The target is a DM13 domain-containing protein from Microbacteriaceae.

Target sequence: MSAFEQQLPLTGQFVTQSTETVGSVEIARDSDGTIKATLTDFSTGTSPNLRLYLNEGGLVTNADGAWTTDAGRSYEIAPVMASASPQEVEIPGSNFMNEIHSVTVVDYTSPDFLHFGSAPLG

Starting minibinder sequence: QPLLLGGMEPEEAAEFMLAQLKHAFKVNGVSPEEQEEVLAQVAPSMSGEERYEALRKKAHEIDARQ

A model of the two together, with the target as the first chain:
Amino acid sequence: MSAFEQQLPLTGQFVTQSTETVGSVEIARDSDGTIKATLTDFSTGTSPNLRLYLNEGGLVTNADGAWTTDAGRSYEIAPVMASASPQEVEIPGSNFMNEIHSVTVVDYTSPDFLHFGSAPLG
Amino acid sequence: QPLLLGGMEPEEAAEFMLAQLKHAFKVNGVSPEEQEEVLAQVAPSMSGEERYEALRKKAHEIDARQ
């Protein structure tokens, strides 16, 4: 069982980065062993290219008071819809992941790849 | 193209992305015949980094169909 899998369940509340992002997330194993992120009361900016990322780093604030993720790997998971809530996102490849401390909604659009918002996970 | 996997060995990153592509096939209802065709386009001679990028691009193409 990976370090990520041993942490479950994880929960958090989104904070806004580049684009207003609200809602809560729970990451848990369901009864068939599938690991899913459940987004509740979730809303973020509209883009056709939104993806959920899991990060080894937690959230910290920089010198300007803006949220950033601390050092660590980030794992691209799957597409996420900007305003569908509740929404379930299956997490494939969980066996490859180290300890996870945050989740980010990324607009996967060149060249900026904006981080819309993140939730610290605990 | 940005990699958000930071420091993962290329072969491990490719295996991780293969899991993502297989999930994309499942969610999008891709037929077994097409799954084989897509996977065949990722040559065994590719380096781990090349394989990762090819698999990532295929997963994104499959997701974009919806």
């Amino acid at each position: 069982m990976s370090a990520f899998e041993q942490q479950l369940p994880l929960t958090g509340q989104f904070v806004t980065q580049s684009t207003e992002t609200v809602g809560s997330v729970e990451i848990a194993r369901d009864s068939d062993g599938t690991i899913k992120a459940t987004l509740t009361d979730f809303s973020t900016g509209t883009s056709p290219n939104l993806r959920l990322y899991l990060n080894e780093g937690g959230l910290v604030t920089n010198a300007d008071g803006a949220w950033t993720t601390d050092a660590g790997r980030s794992y691209e998971i799957a597409p996420v819809m900007a305003s569908a809530s509740p929404q379930e996102v299956e997490i494939p490849g969980s066996n490859f992941m180290n300890e996870i401390h945050s989740v980010t909604v990324v607009d996967y659009t060149s060249p900026d790849f904006l981080h819309f918002g993140s939730a610290p996970l605990g | 193209q940005p990699l958000l996997l930071g420091g993962m060995e290329p072969e491990e990153a490719a295996e991780f992305m293969l899991a993502q592509l297989k999930h994309a096939f499942k969610v999008n209802g891709v037929s077994p015949e097409e799954q084989e065709e897509v996977l065949a386009q990722v040559a065994p001679s590719m380096s781990g980094e090349e394989r990762y990028e090819a698999l990532r691009k295929k997963a994104h193409e499959i997701d974009a169909r919806q």

All structures and effects on binding described here are computed, not measured.

## Step 1: position 59

The replacement is A to V at position 59, in the binder's third helix, where alanine makes no lasting contact with the target. The variant ranks about level with the starting design and is not kept. V59 only grazes target R51, probably too lightly to matter, and binder P2 loses its contact with target F113.

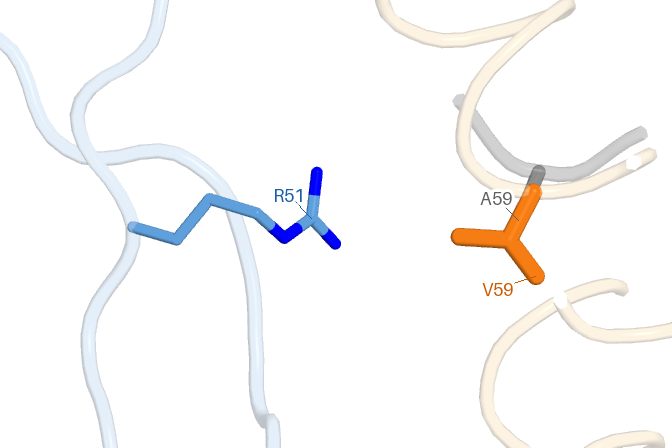
A to V at position 59 beside target R51, with the old side chain gray, the new one orange and the target blue. Each close-up shows one of several predicted models, with close polar atoms joined by dashes; the discussion ignores those that don't recur across predictions.

## Step 2: positions 2, 9, 16 and 23

This step combines P to F at position 2, E to P at position 9, F to Y at position 16 and H to V at position 23. In the binder's opening loop, P2 rests on target F113 and E9 has no regular partner. In the first helix, F16 sits among target Y75, E76, G93, F96 and M97, and H23 lies against target E90 and P92.

The modelled interface improves, and this becomes the best design so far. Y16 occupies much the same site, reaches target P92 and hydrogen-bonds to the backbone of target E76. V23 keeps the histidine's partners, P9 brushes target R73, and F2 has no settled contact. Binder Q20 gains contacts with target E76, while binder R56 loses its hydrogen bond to target Y108. The tyrosine hydroxyl may help by adding a polar bond to the ring's packing, but no replacement is isolated here.

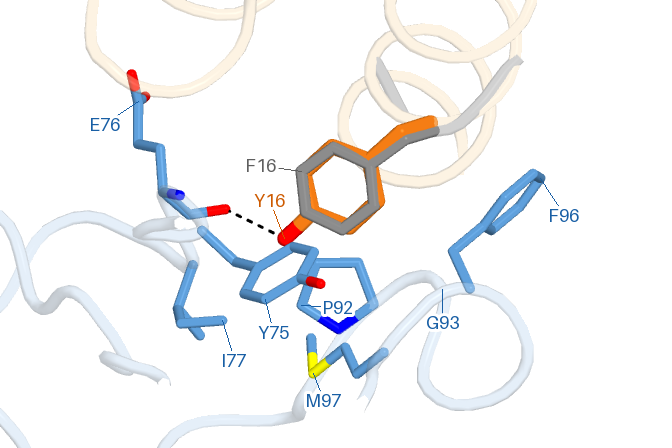
F to Y at position 16, among target Y75, E76, P92, G93, F96 and M97.

## Step 3: position 59

A to V at position 59 is now made in the step 2 design, where A59 still has no regular target partner. This time it scores below the best design so far. V59 again skims target R51. The binder's loop gains contacts, but M8 leaves target Y75, Y16 leaves target P92, and Q20 loses a hydrogen bond to target E76. The branched valine may shift how the helices sit.

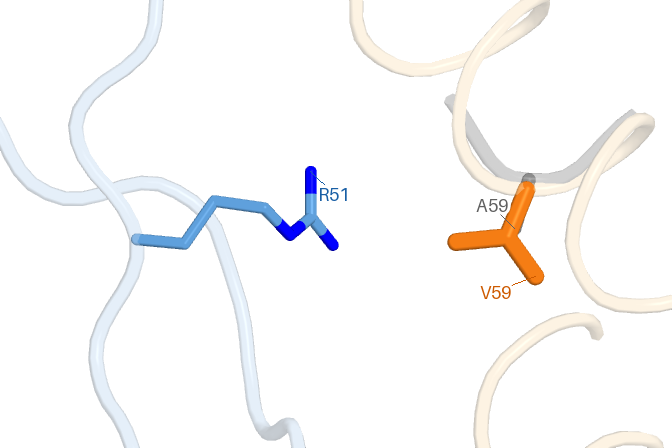
A to V at position 59, near target R51.

## Step 4: position 15

The replacement is E to K at position 15, where the first-helix glutamate leans on target F96. The variant is expected to be a much weaker binder. It cannot be placed reliably on the target, so its contacts are unknown. Reversing the charge may upset the electrostatics around this helix.

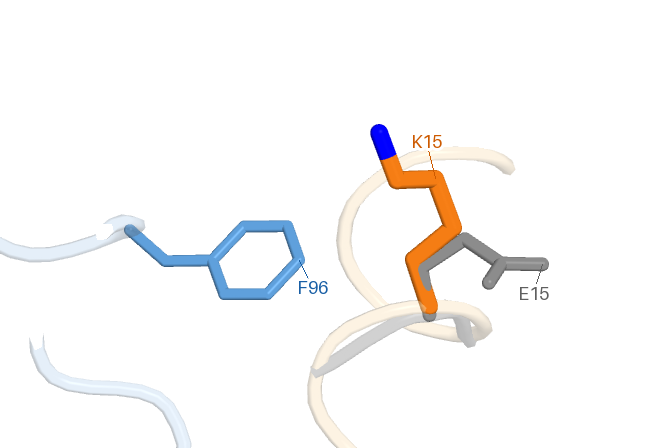
E to K at position 15 beside target F96, with the variant overlaid on the earlier pose.

## Step 5: position 5

L to I at position 5 alters a loop residue with no persistent target contact in the best design so far. The ranking is essentially unchanged, and leucine stays. I5 lightly meets target S74, and binder Q1 reaches target F113. This position seems to accept either hydrophobic shape.

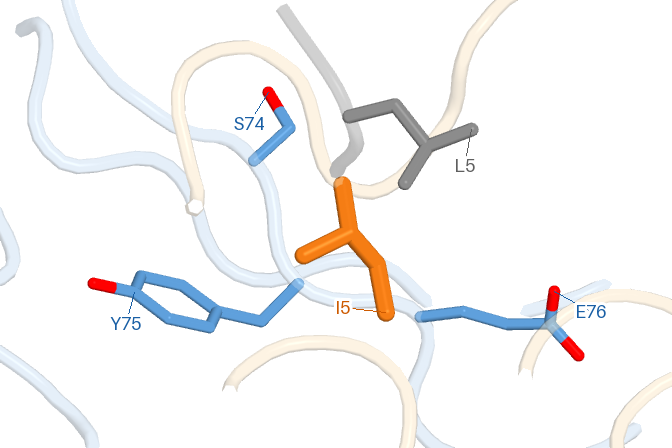
L to I at position 5 near target S74, Y75 and E76, with the old binder overlaid on the new pose.

## Step 6: positions 5 and 55

L to I at position 5 is paired with L to A at position 55, in the third helix. Neither leucine holds a contact with the target. The pair ranks far worse. I5 again brushes target S74, A55 has no partner, and binder Y16 and Q20 lose contacts with target P92 and E76 respectively, although hydrogen bonds appear elsewhere. Since I5 alone is neutral, A55 is the likely cause, perhaps because it leaves a gap in the binder's own core.

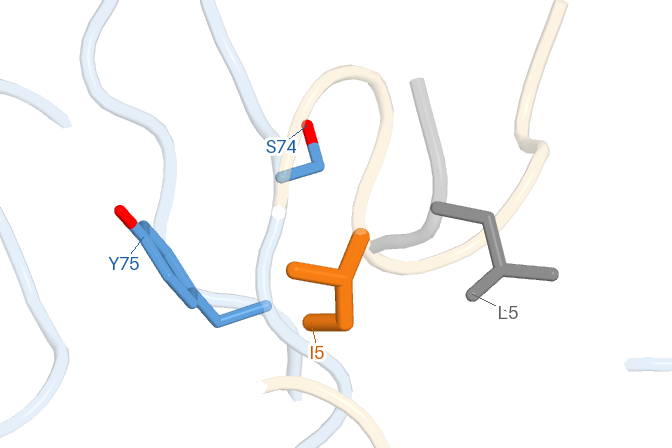
L to I at position 5 near target S74 and Y75, with the old binder overlaid on the new pose.

## Step 7: positions 53 and 54

E to F at position 53 and A to L at position 54 change third-helix residues that do not engage the target. The modelled interface deteriorates. The new side chains do not engage it either, so the effect is probably indirect. Binder R56 gains a salt bridge with target E76, but binder Q20 shifts from that residue to the backbone of target I77, and binder M8 leaves target Y75.

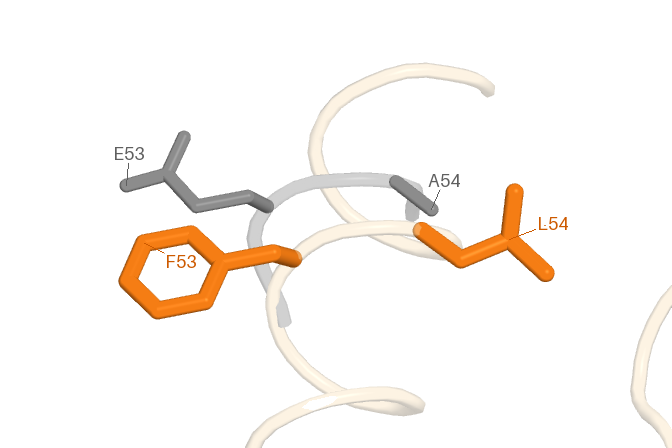
E to F at position 53 and A to L at position 54, with no target residue near enough to draw.

## Step 8: positions 4, 12, 15 and 26

The replacements are L to E at position 4, E to G at position 12, E to I at position 15 and K to A at position 26. Binder L4 skims target S74 to E76, E12 and E15 rest on target F96, and K26 forms a salt bridge with target E90.

Together they are predicted to destabilize the complex greatly, and no dependable binding mode emerges. Alanine cannot keep the salt bridge and glycine may loosen the helix, but the causes cannot be separated.

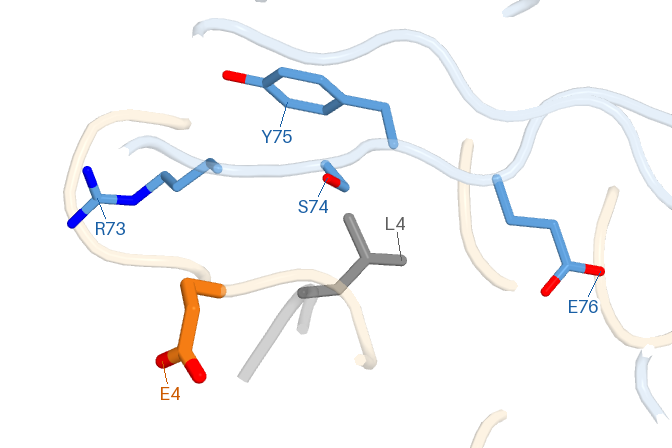
L to E at position 4, beside target R73, S74, Y75 and E76.

## Step 9: positions 8 and 60

M to Y at position 8 comes with H to Q at position 60. The loop's M8 lies on target R73 and Y75, while the third helix's H60 sits against target R51 and Y108 and hydrogen-bonds to target E76. The variant scores far below the best design so far, and its placement is uncertain. Glutamine may be a poor substitute for the histidine ring, or tyrosine may fit less well than flexible methionine.

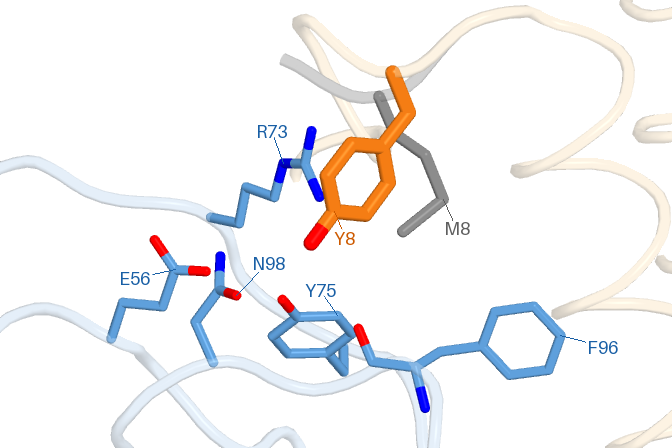
M to Y at position 8 near target R73, Y75 and F96, with the variant overlaid on the earlier pose.

## Step 10: position 52

Y to F at position 52 removes a hydroxyl from a third-helix residue with no regular target contact. The variant ranks better and becomes the best design so far. F52 also has no target partner, yet binder F2 now settles against target Y53, S74 and H115, while binder M8 leaves target Y75. A less polar ring may improve the binder's internal packing and reposition the loop, though the contacts do not show how.

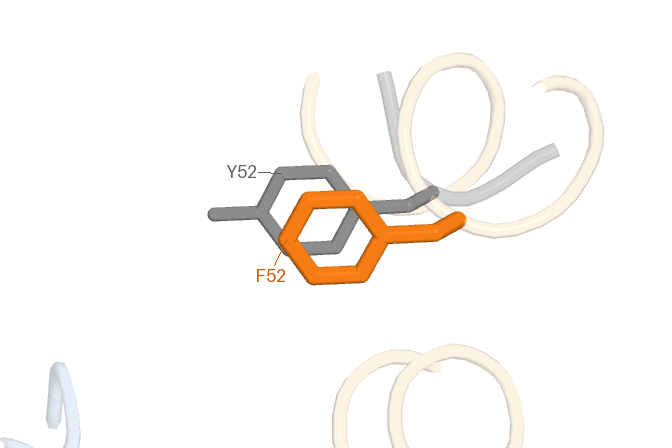
Y to F at position 52, with no target residue near enough to draw.

## Step 11: positions 3, 8, 20 and 56

This step makes L to F at position 3, M to Y at position 8, Q to I at position 20 and R to S at position 56. Binder L3 shares a backbone hydrogen bond with target S74, M8 touches target R73, Q20 meets target E76 and P92, and R56 hydrogen-bonds to target Y108.

The modelled interface deteriorates sharply. Y8 adds packing and a hydrogen bond to target F96, from which binder E12 withdraws, and I20 lies on target I77 and P92. F3 and S56 have no lasting contacts, and their lost hydrogen bonds may outweigh the gains.

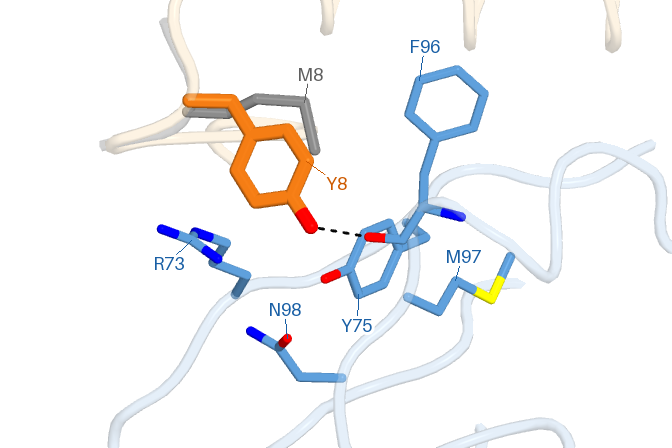
M to Y at position 8, among target R73, Y75, F96, M97 and N98.

## Step 12: positions 8, 16, 22 and 23

The replacements are M to F at position 8, Y to F at position 16, K to E at position 22 and V to H at position 23. Binder M8 touches target R73, Y16 bonds to the target E76 backbone, K22 has no regular partner, and V23 meets target E90 and P92.

This design is expected to be a far weaker binder. F8 adds target Y75 and H23 hydrogen-bonds to target E90, but F16 cannot make the tyrosine's bond. Binder F2 and L3 also release target S74, and binder E12 releases target F96. Any of these losses, or the charge reversal, could contribute.

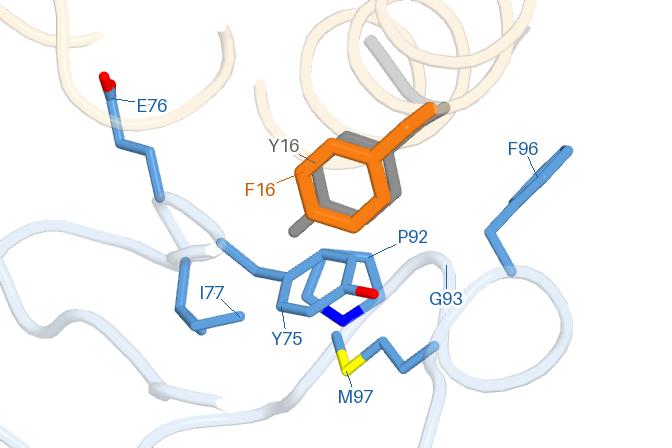
Y to F at position 16, among target Y75, E76, G93, F96 and M97.

## Step 13: positions 7 and 56

G to K at position 7 accompanies R to W at position 56. Binder G7 grazes target R73, and R56 hydrogen-bonds to target Y108. The result ranks much worse, with no trustworthy model of the complex. Lysine might repel target R73 or restrict the loop, and tryptophan lacks arginine's charge and flexibility.

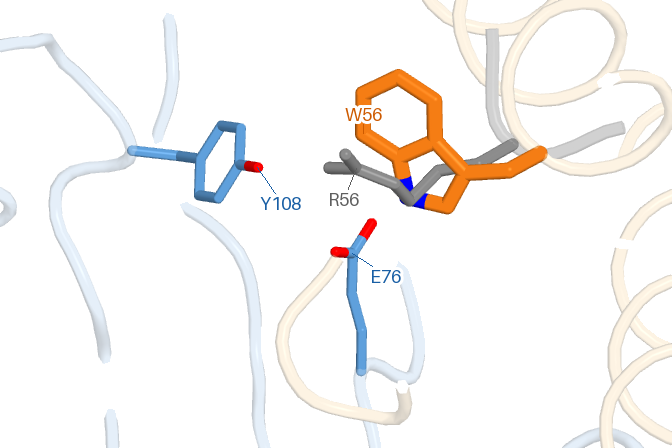
R to W at position 56, near target E76 and Y108.

## Step 14: positions 6, 15, 19 and 56

Here the replacements are G to W at position 6, E to F at position 15, A to T at position 19 and R to Y at position 56. Binder G6 makes a backbone hydrogen bond to target R73, E15 rests on target F96, A19 skims target P92 and G93, and R56 bonds to target Y108.

The set is predicted to destabilize the complex severely, leaving the new contacts undetermined. Added bulk where the chains approach closely is one possible cause.

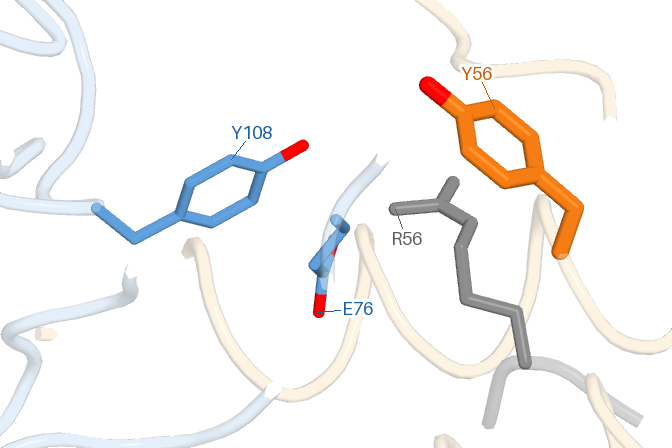
R to Y at position 56, near target E76 and Y108.

## Step 15: positions 2, 16, 23 and 63

F to P at position 2, Y to F at position 16 and V to H at position 23 restore starting residues, alongside D to E at position 63. Binder F2 touches target Y53, S74 and H115, Y16 bonds to the target E76 backbone, and V23 meets target E90 and P92. In the third helix, D63 forms a salt bridge with target R51 and touches target P79.

The variant scores far below the best design so far. H23 and E63 keep the same partners, but P2 moves to target F113, F16 loses the hydrogen bond and target P92, and binder L3 releases target S74. This suggests, without proving, that positions 2 and 16 account for the drop.

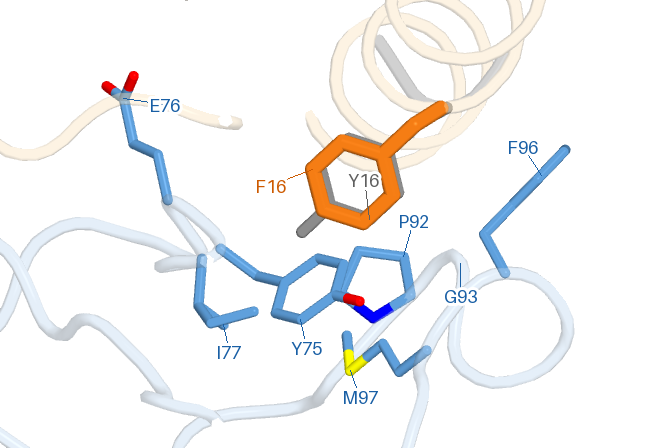
Y to F at position 16, with target Y75, E76, P92, F96 and M97.

## Step 16: position 15

E to K at position 15 is now made in the design carrying F52, where E15 still rests on target F96. Once more it ranks far worse and has no reliable placement. The repeated result suggests that a positive charge is poorly tolerated here.

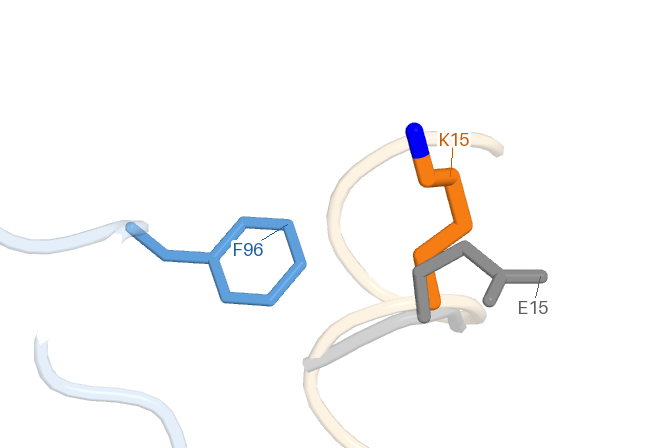
E to K at position 15 next to target F96, with the variant overlaid on the earlier pose.

## Step 17: positions 1 and 63

Q to I at position 1 is combined with D to L at position 63. Binder Q1 has no settled contact, while D63 pairs with target R51 and touches target P79. A much weaker binder is expected, and its position on the target is unresolved. Leucine's inability to form the salt bridge is a plausible reason, though I1 may contribute.

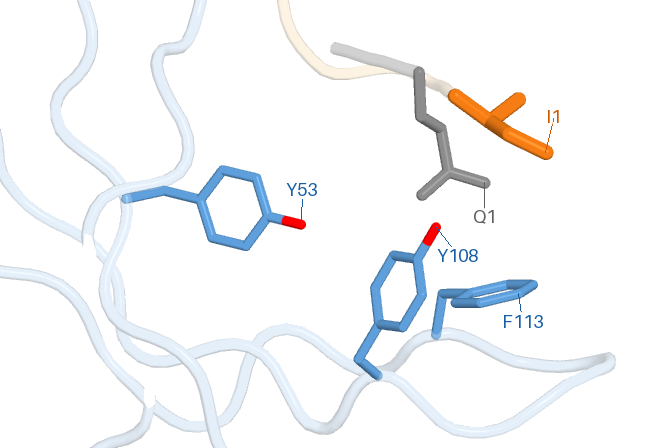
Q to I at position 1, near target Y53, Y108 and F113.

## Step 18: positions 20 and 54

The replacements are Q to V at position 20 and A to L at position 54. Binder Q20 lies against target E76 and P92, and A54 has no regular partner. The pair is predicted to stabilize the complex and is carried forward.

V20 retains only target P92, and L54 does not engage the target. Binder G7 gains a backbone hydrogen bond to target R73 and R56 settles against target Y108, while Y16 and H60 lose packing on target P92 and E76 respectively. Valine may suit the nonpolar proline ring, and leucine may support the fold. Neither is tested alone, and L54 is also part of the lower-ranked pair in step 7.

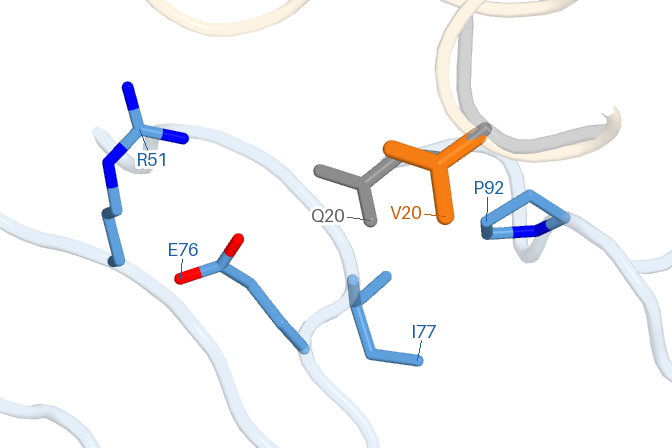
Q to V at position 20, with target R51, E76, I77 and P92.

## Step 19: positions 6, 12, 56 and 60

This step makes G to E at position 6, E to M at position 12, R to Y at position 56 and H to Y at position 60. Binder G6 bonds to target R73, and E12 touches target F96. Binder R56 and H60 both engage target E76 and Y108, and H60 also meets target R51.

The variant ranks far worse and gives no credible bound arrangement. The tyrosines may crowd this polar patch, and neither can replace R56's salt bridge to target E76, but the other replacements could matter too.

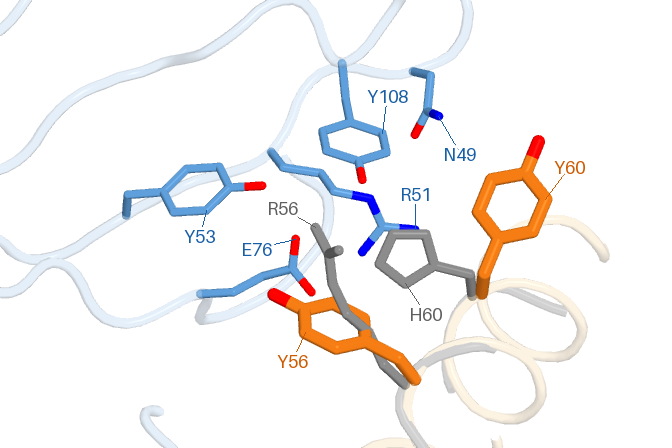
R to Y at position 56 and H to Y at position 60 near target R51, E76 and Y108, with the variant overlaid on the earlier pose.

## The resulting design

The best design overall comes from step 18 and carries the replacements of steps 2, 10 and 18. It is expected to be a much stronger binder than the starting design.

Final sequence: QFLLLGGMPPEEAAEYMLAVLKVAFKVNGVSPEEQEEVLAQVAPSMSGEERFELLRKKAHEIDARQ

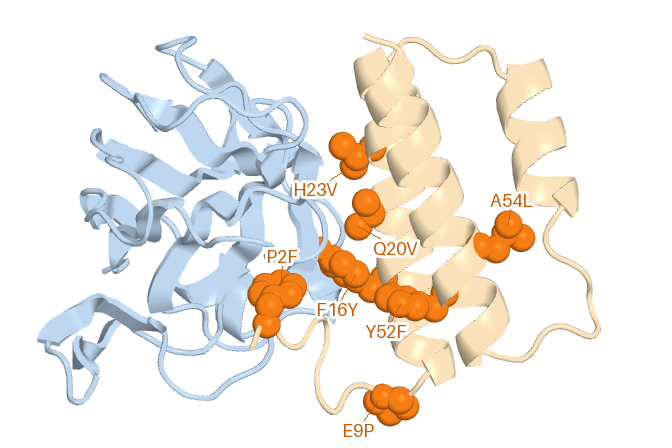
The final complex, with the target pale blue, the binder pale orange and side chains that differ from the start as orange spheres.

## What this target wants

In the binder's first helix, the predictions favor tyrosine at position 16, with its ring among target Y75, G93, F96 and M97 and a hydrogen bond to the target E76 backbone. Around it they favor glutamates at 12 and 15 against target F96, compact nonpolar residues at 20 and 23 on target P92, and lysine at 26 opposite target E90.

In the third helix they favor a polar network: R56 and H60 against target E76 and Y108, and an acid at 63 for target R51. In the loop they favor an aromatic ring at 2 near target Y53 and H115, aliphatic residues at 4 and 5 along target S74 to E76, and G6, G7 and M8 beside target R73. Away from the interface, they favor F52 and L55.

The clearest things to avoid in these predictions are lysine at 15 and alanine at 55. Every variant that replaces binder G6, G7, M8, R56, H60 or D63 also ranks far worse, but always alongside other replacements, so those individual preferences are less certain.